The target was a PPC domain-containing protein from the Terrabacteria group.

Target sequence: MEYSTIDGTHYLRVAKGESVPQAIIELCRREHVGAAQITGIGACSEATISTWIAERADFTDHTVNGTLEMVALTGNITRNAEGEPHLHAHAVFSYLDAAGRPALIAGHVKDITIGYTGEIVIRPAGETIGRKWDDAAGIDVWDLPHSTTVDLR

Starting nanobody sequence: QVQLVETGGGLVQPGGSLRLSCAASGFTSRVFLSGWARQVPGKGLEWVSYIMRNGGPYYQDSVKGRFTISRDNAKSTVYLQMNSLKPEDTAVYYCATKTFTDDYGLLETSWGQGTQVTVSS

Predicted complex (target, then binder):
């Protein structure tokens, strides 16, 4: 991987055969990123996404191999309870199906392997956003510093 | 980590009712969903109903309209009201919880010991 920092924004190029999540996490360790916005595009050889399957009461991973366009990658960086960088990202991929027709797959990203190049922008927030358990949501959510609460009736 | 105790199983005639209860204890702070799966002879294990912490209940098609799941958070207890019971509802019913193991969406399942429900004339 290769990256540059310009006016506090990180521009990351992910090389062929490299993992996008791993490259982002490594950059965030090196640059001490405590919170950030993530966007990107690229061309991938493999993508693994997670989908909720109600009748199984579980997430199921789907891996697609081939020539995939990473049409959109969007996500954020926070710090987990261990203080390590945590990536939460969703993506959209396009490819040709077995009949040569355009197809899409999208969801929660588990892993992405670059087939040509990945072009990722990482915008740090200048502070740390943690994660915390939220009883109402039943998942870990952002632990916002200096937070304001608004009732949206 | 999470310990589950089921009660309320038994023998009932077709058209009858039973109410299953599942009391949770131990480390329950990260429970994402609670509910009931059943082991029907010849069909394997199947989810019957569950409640997500952040969503409404799920029912499999075969029990929808006959079964009602509810939760008492103060008692850490989940209930399954089973009405209009049929012979095909005969199974071992397991209470279950799913808990996030980290903040990345990996789920771990805890199971109760099971309670027998038998619907027979």
């Amino acid at each position: 991987m290769e990256y540059s920092t310009i006016d506090g924004t990180h521009y990351l190029r992910v090389a062929k055969g490299e993992s996008v999540p791993q490259a982002i996490i490594e950059l965030c360790r090196r640059e001490h990123v405590g919170a950030a916005q993530i966007t990107g595009i690229g061309a991938c050889s493999e993508a693994t996404i997670s989908t909720w399957i109600a009748e199984r009461a579980d997430f199921t991973d789907h891996t697609v191999n081939g020539t995939l366009e990473m049409v959109a990658l969007t996500g954020n960086i926070t710090r987990n309870a261990e203080g390590e960088p945590h990536l939460h990202a969703h993506a959209v991929f396009s490819y040709l199906d077995a009949a040569g027709r355009p197809a899409l797959i999208a969801g929660h990203v588990k892993d992405i392997t670059i087939g040509y190049t990945g072009e990722i922008v990482i915008r740090p927030a200048g502070e740390t956003i943690g994660r915390k358990w939220d009883d109402a949501a039943g998942i870990d959510v952002w632990d916002l510093p200096h937070s304001t609460t608004v009732d949206l009736r | 980590q999470v310990q589950l105790v089921e009660t309320g199983g038994g023998l009932v005639q077709p058209g009858g009712s039973l109410r299953l209860s599942c009391a949770a204890s131990g480390f329950t702070s990260r429970v994402f969903l609670s509910g009931w799966a059943r082991q029907v002879p010849g069909k394997g294990l199947e989810w019957v109903s569950y409640i997500m912490r952040n969503g409404g209940p799920y029912y499999q098609d075969s029990v929808k309209g006959r079964f009602t799941i509810s939760r008492d958070n103060a008692k850490s207890t989940v209930y399954l009201q089973m009405n209009s019971l049929k012979p095909e509802d005969t199974a071992v019913y397991y209470c279950a919880t799913k808990t996030f193991t980290d903040d990345y969406g990996l789920l771990e399942t805890s199971w109760g010991q099971g309670t027998q429900v038998t619907v027979s004339s």

All structures and binding outcomes here were computed predictions, and none was measured in an experiment.

Round 1 made Y58W/F100N in the starting nanobody. Tyr58 in CDR2 had rested against target Ala54 and Glu55, and Phe100 in CDR3 against target Phe59, Trp133 and Ile139. The pair was predicted to be advantageous and became the current lead. Trp58 kept the same partners, perhaps covering them better with its larger ring. Asn100 retained only Trp133 but added a hydrogen bond to the backbone of target Gly138, while binder Phe32 reached target Phe59. Neither mutation could be credited alone.

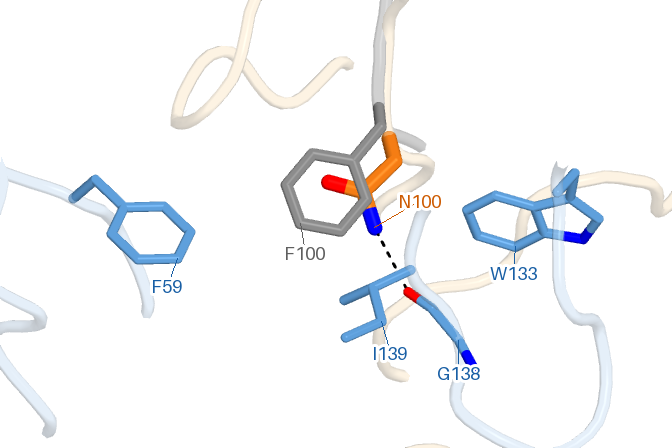
F100N is shown with the old side chain in gray, the new one in orange, and target Phe59, Trp133, Gly138 and Ile139 in blue. Dashes in these pictures mark polar contacts in a single prediction; the discussion ignores those that don't recur across predictions.

Round 2 tried R53G/G105L. Arg53 in CDR2 had formed a salt bridge and hydrogen bond with target Asp135 and touched Gly138; Gly105 in CDR3 had only grazed target Asp58 and Phe59. The predicted effect was positive, and both were kept. Leu105 filled space against target Ser50 and His108. Gly53 made little contact, but removing the side chain may have eased the fit against the target loop, where binder Asn54 gained a backbone hydrogen bond with Ala136.

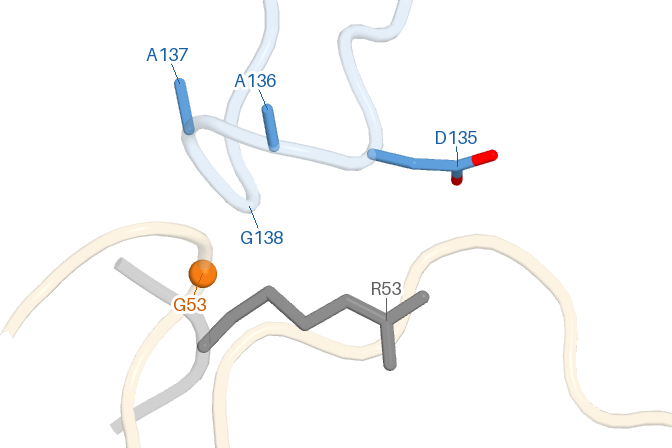
R53G is shown beside target Asp135, Ala136, Ala137 and Gly138.

Round 3 introduced N100F/Y104D in CDR3, where Asn100 had touched target Trp133 and Tyr104 had met target His86 and hydrogen-bonded to His108. Predicted to be helpful, both entered the current lead. The restored Phe100 regained target Phe59. Asp104 kept the His108 bond and added packing and a backbone hydrogen bond with target Lys110, whose positive charge plausibly suited an acidic neighbor.

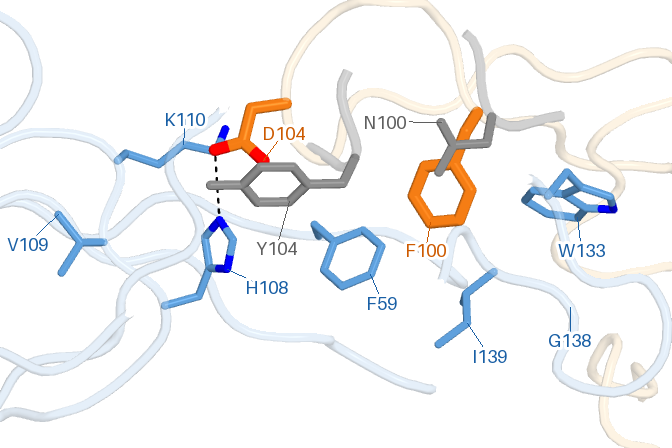
N100F/Y104D is shown with target Phe59, His108, Lys110 and Trp133.

Round 4 tested R30Q/G53L. Arg30 in CDR1 had lain against target Trp133 and formed a salt bridge with Asp140, while Gly53 had skirted the target loop around Ala136. The pair was predicted to be severely damaging and was dropped. Gln30 touched target Asp135 instead, Leu53 found little contact, and binder Phe32 lost target Ile139. Both the missing charge pair and bulk beside the loop may have contributed.

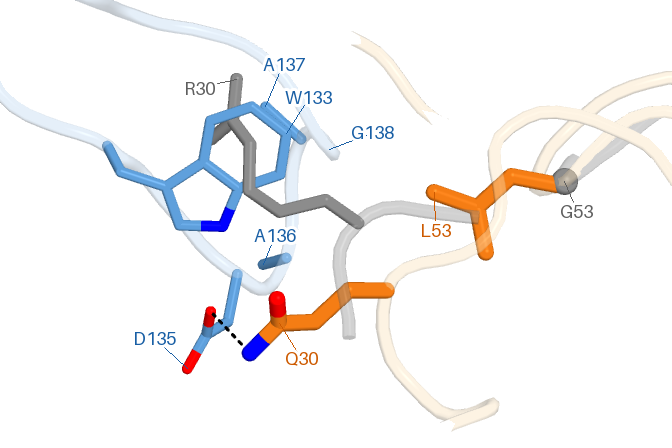
R30Q/G53L is shown near target Trp133 and Asp135 through Gly138, with the old binder overlaid on the new pose.

In round 5, F32Q/G53Y replaced the same glycine and a CDR1 ring that had spanned target Trp52, Phe59 and Ile139. The predicted effect was strongly negative, so the current lead stood. Gln32 and Tyr53 hydrogen-bonded to the target backbone at Gly138 and Asp135, respectively, but these bonds apparently could not replace the lost hydrophobic packing.

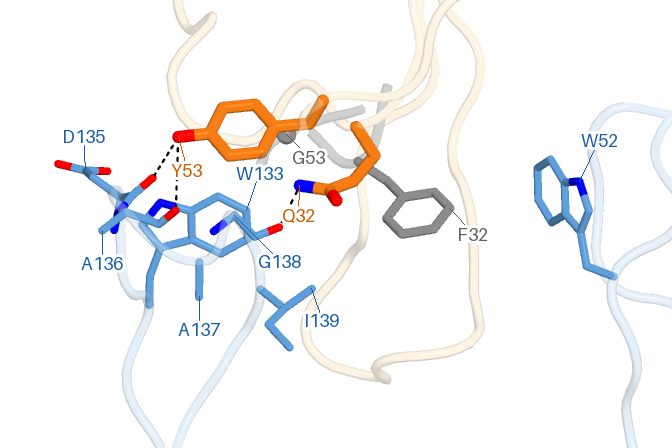
F32Q/G53Y is shown with target Trp52, Asp135, Gly138 and Ile139.

Round 6 made R30K/L105F. Arg30 had engaged target Trp133 and Asp140, and Leu105 by then sat against target Phe59, His108 and Lys110. This was predicted to be harmful and was not kept. Lys30 held Trp133 but lost the salt bridge, suggesting that arginine's reach and shape mattered beyond its charge. Phe105 traded target Lys110 for Ser50.

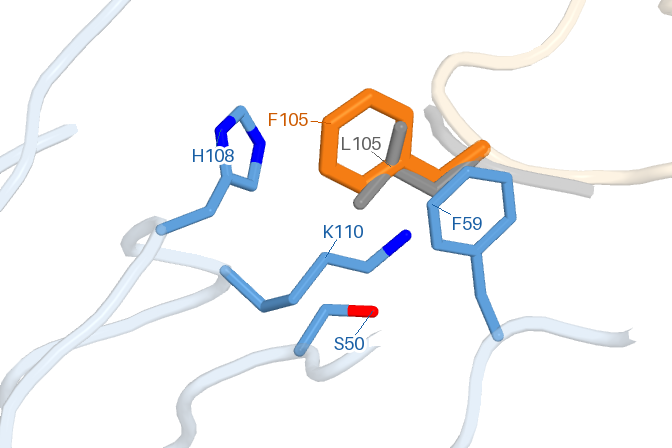
L105F is shown among target Ser50, Phe59, His108 and Lys110.

Round 7 brought F32S/K98Y. Phe32 had occupied the hydrophobic patch around target Trp52, and Lys98 in CDR3 had touched target Ala57 and hydrogen-bonded to its backbone. The predicted effect was negative, and both were discarded. Ser32 bonded to the backbone of target Gly138, while Tyr98 touched Ala57 without a hydrogen bond. Binder Met52 picked up target Trp52 and Phe59, seemingly too little to compensate.

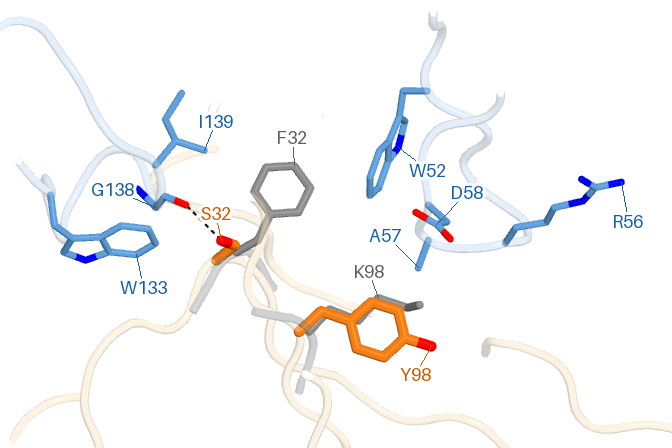
F32S/K98Y is shown with target Trp52, Ala57, Gly138 and Ile139.

Round 8 combined R30L/D104F/L105I. Arg30 had paired with target Asp140, while Asp104 and Leu105 had both contacted target His108 and Lys110. The set was predicted to be very harmful and was rejected. Leu30 kept only target Trp133, Phe104 lay against target Ile139 and Asp140 instead, and Ile105 scarcely reached Lys110. Losing the salt bridge and the CDR3 hydrogen bonds together probably outweighed the new packing.

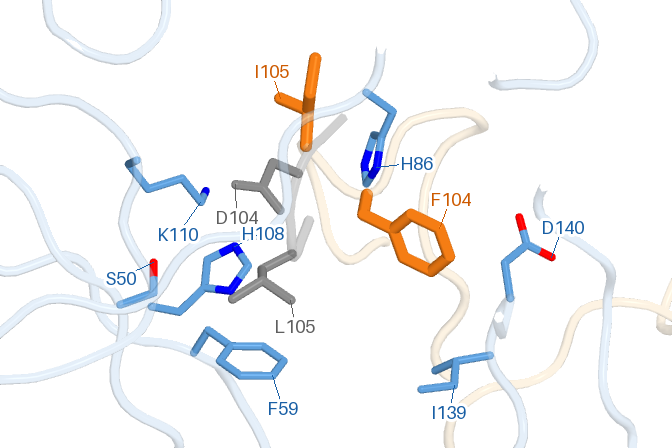
D104F/L105I is shown with target His108, Lys110, Ile139 and Asp140.

Round 9 tried M52F/T101I/D102G. Binder Met52 in CDR2 had only brushed target Trp52, and Thr101 and Asp102 in CDR3 had no stable target contact. The combination was predicted to be advantageous and became the current lead. Phe52 settled against Trp52, a plausible gain in aromatic packing. Ile101 and Gly102 stayed off the target but may have reshaped CDR3, since binder Asp103 gained hydrogen bonds with target Asn80 and His86. The separate contributions remained unresolved.

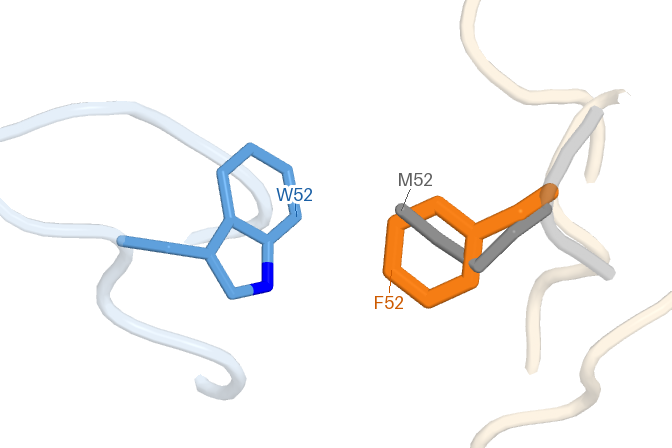
M52F is shown beside target Trp52.

Round 10 tested V31R/L107S. Val31 in CDR1 had lightly touched target Trp133 and Gly138, whereas Leu107 in CDR3 had nestled against target Trp52 and Phe59. With a strongly negative predicted effect, the pair was dropped. Arg31 remained peripheral, Ser107 merely grazed target Asp58, and binder Phe32 lost target Ile139. Serine was probably too small and polar to cover the two target rings.

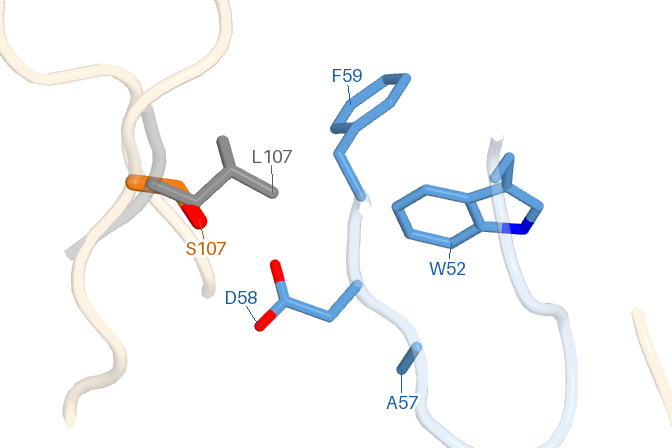
L107S is shown with target Trp52, Ala57, Asp58 and Phe59.

Round 11 made Y50D/L105W. Tyr50 in CDR2 had contacted target Trp52, Ala54 and Ala57 and hydrogen-bonded to the Ala54 backbone; Leu105 had touched target Phe59 and His108. The mutations were predicted to be highly damaging, and neither was retained. Trp105 kept its partners and bonded to His108, while binder Asp104 lost its own bond there. Asp50 gave up the tyrosine's packing and hydrogen bond, and a short, charged side chain likely suited that nonpolar surface poorly.

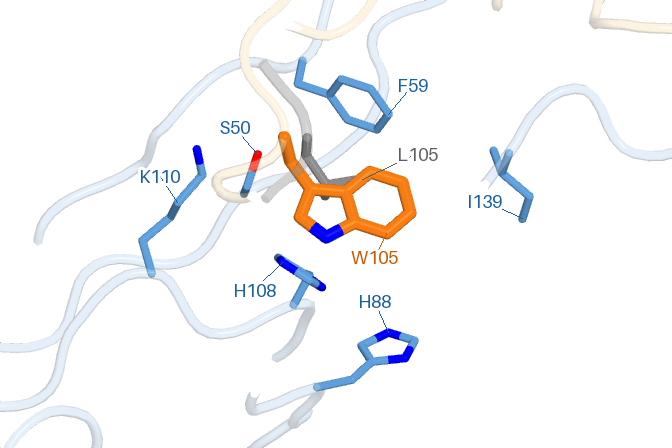
L105W is shown near target Phe59, His108 and Lys110.

In round 12, G53H/F100V altered the glycine bordering the target loop and the ring lying on target Phe59 and Trp133. The current lead stayed, as the pair was predicted to be very harmful. His53 bonded to the backbone of target Asp135, but Val100 fell short of Phe59 and binder Leu105 lost target His108. Binder Asp103 also came close to target Glu82, possibly adding charge repulsion.

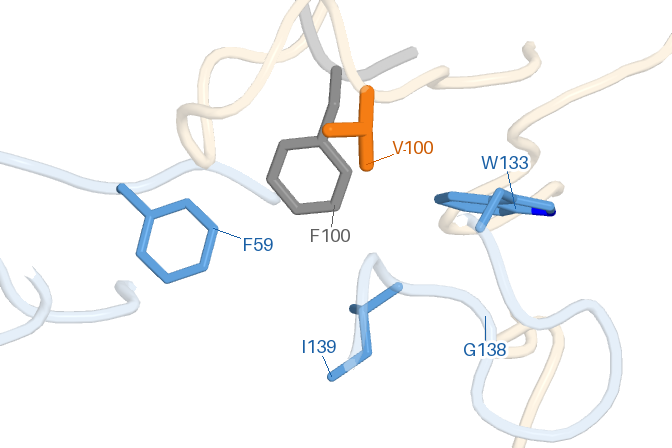
F100V is shown with target Phe59, Trp133, Gly138 and Ile139.

Round 13 introduced F100L/D104Y. Phe100 had bridged target Phe59 and Trp133, and Asp104 had hydrogen-bonded with target His108 and Lys110. The predicted effect was negative, and both were set aside. Leu100 retained only Trp133, and Tyr104 found no lasting contact, so weaker anchoring at both CDR3 positions was the likely cause.

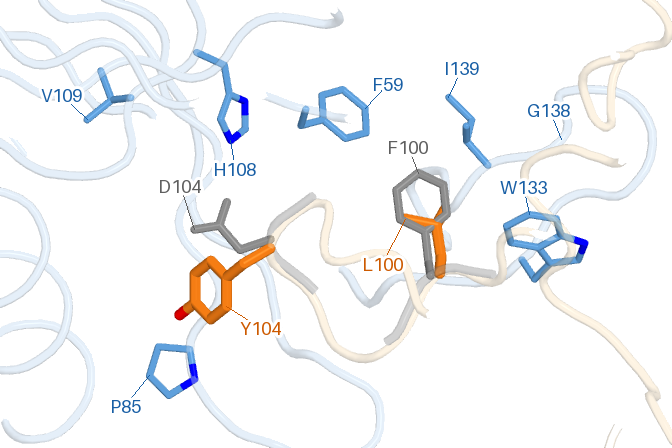
F100L/D104Y is shown with target Phe59, His108 and Trp133.

Round 14 combined R30N/F100Y/D104Y, replacing residues that had engaged target Asp140, Phe59 and Lys110, respectively. The set was predicted to be severely damaging and was discarded. All of those contacts disappeared, although Asn30 and Tyr100 still touched target Trp133 and Tyr104 met target His108. Binder Asp103 also let go of target Asn80 and His86, suggesting that the disturbance spread along CDR3.

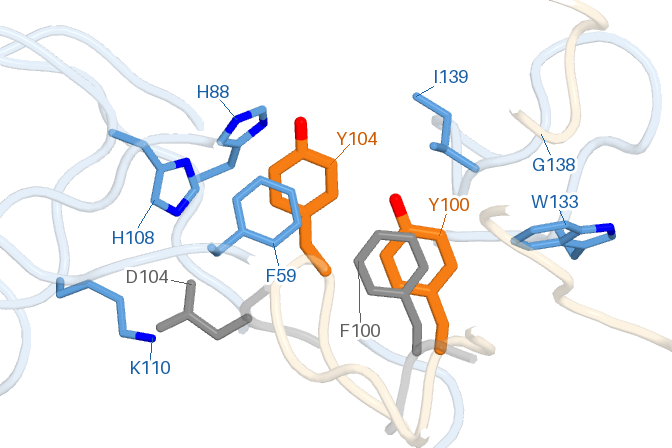
F100Y/D104Y is shown among target Phe59, His108, Lys110, Trp133 and Ile139.

Round 15 tried V31S/G53Y at two positions with only glancing contacts, Val31 near target Trp133 and Gly53 near target Asp135. It was predicted to be harmful, leaving the current lead in place. Ser31 stayed marginal, while Tyr53 lay against target Trp133, Asp135 and Gly138. Binder Arg30 lost its salt bridge and binder Phe100 lost Trp133, so the new ring may have gained contact at its neighbors' expense.

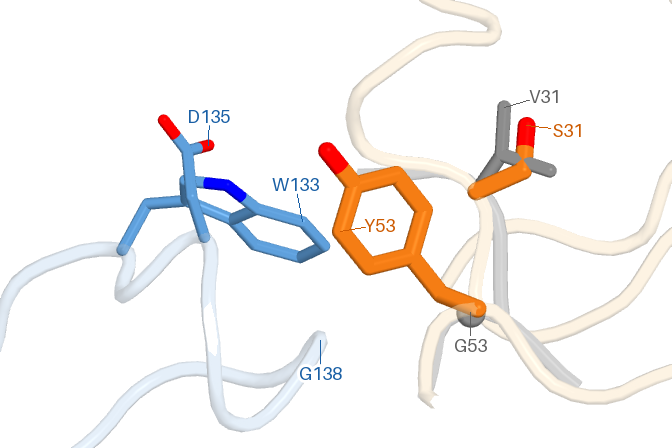
V31S/G53Y is shown beside target Trp133, Asp135 and Gly138.

Round 16 tested R30K/N54Y. Arg30 had held target Trp133 and Asp140, and Asn54 in CDR2 had touched target Ala137. The predicted effect was negative, and neither was kept. Lys30 again lacked the salt bridge. Tyr54 met target Trp52 and Phe59 instead of the loop, and binder Phe100 lost Trp133, consistent with a less favorable placement of the nanobody.

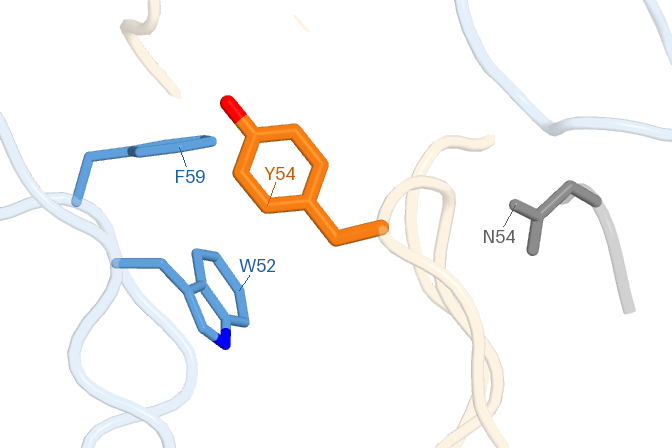
N54Y is shown with target Trp52 and Phe59, with the old binder overlaid on the new pose.

Round 17 made L33F/F100W/D103Y. Leu33 in CDR1 had touched target Trp52, Phe100 had covered target Phe59 and Trp133, and Asp103 had bonded with target Asn80 and His86. The trio was predicted to be damaging and was dropped. Phe33 added target Ala57, Trp100 added target Ile139 and a bond to the Gly138 backbone, and Tyr103 exchanged the Asn80 bond for one to the backbone of target Ala81. These mostly richer contacts did not explain the outcome.

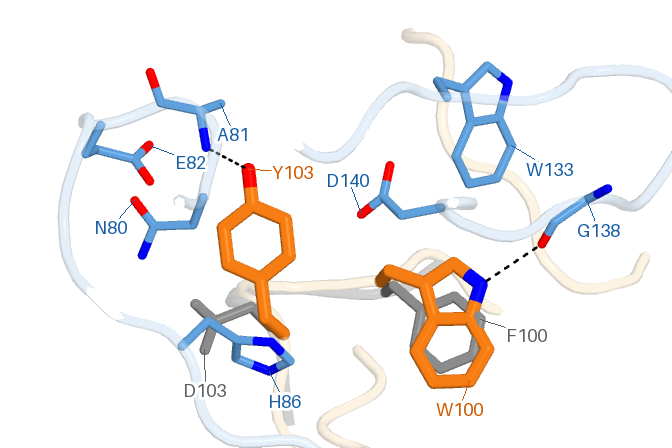
F100W/D103Y is shown with target Asn80, Ala81, His86, Trp133 and Gly138.

Round 18 introduced V31I/G56D. Val31 had skimmed target Trp133 and Gly138, and Gly56 in CDR2 had no persistent target contact. The pair was predicted to be tolerated, with essentially no change, and was not adopted. Ile31 remained at the edge and Asp56 stayed off the target, which probably accounted for the neutral result.

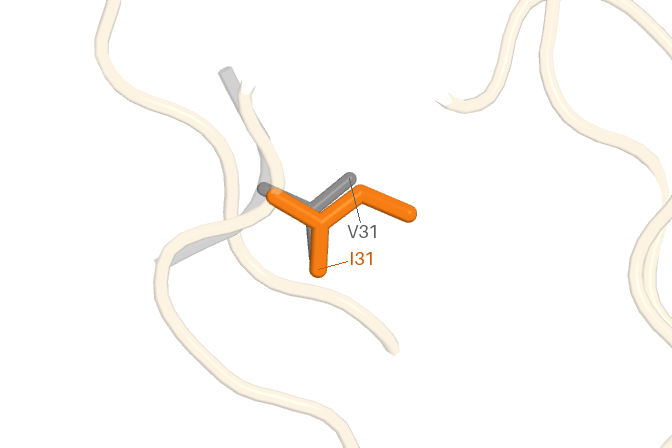
V31I is shown with no target residue close enough to be drawn.

The best design was the lead from round 9, predicted to be far better than the start. It carried M52F/R53G/Y58W/T101I/D102G/Y104D/G105L, and its interface was modelled with confidence.

Final nanobody sequence: QVQLVETGGGLVQPGGSLRLSCAASGFTSRVFLSGWARQVPGKGLEWVSYIFGNGGPWYQDSVKGRFTISRDNAKSTVYLQMNSLKPEDTAVYYCATKTFIGDDLLLETSWGQGTQVTVSS

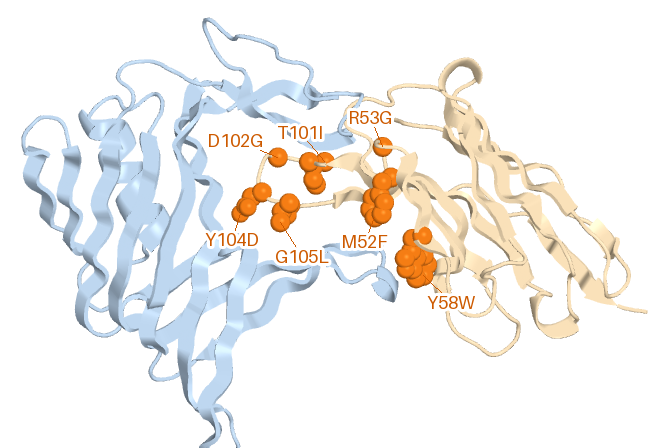
The whole final complex is shown with the target in pale blue, the binder in pale orange, and side chains that differ from the start as orange spheres.

Because mutations always came in groups, preferences at single positions remained inferences. The predictions favored hydrophobic cover over target Trp52, Phe59, Trp133 and Ile139, supplied by binder Phe32, Leu33, Tyr50, Phe52, Phe100, Leu105 and Leu107. Binder Trp58, Lys98 and the unvaried framework Trp47 held the adjoining target stretch from Ala54 to Ala57. Around this core, the favored polar anchors were binder Arg30 for target Asp140, binder Asp103 for target Asn80 and His86, and binder Asp104 for target His108 and Lys110. Glycine was preferred at binder position 53, beside the target loop.

The predictions disfavored designs with small or polar replacements at binder positions 32, 50 and 107, bulk at 53, aromatic rings in place of the aspartates at 103 and 104, or any tested substitute for Arg30, even lysine. They favored keeping the hydrophobic core and its polar anchors together over gaining new contacts at the expense of either.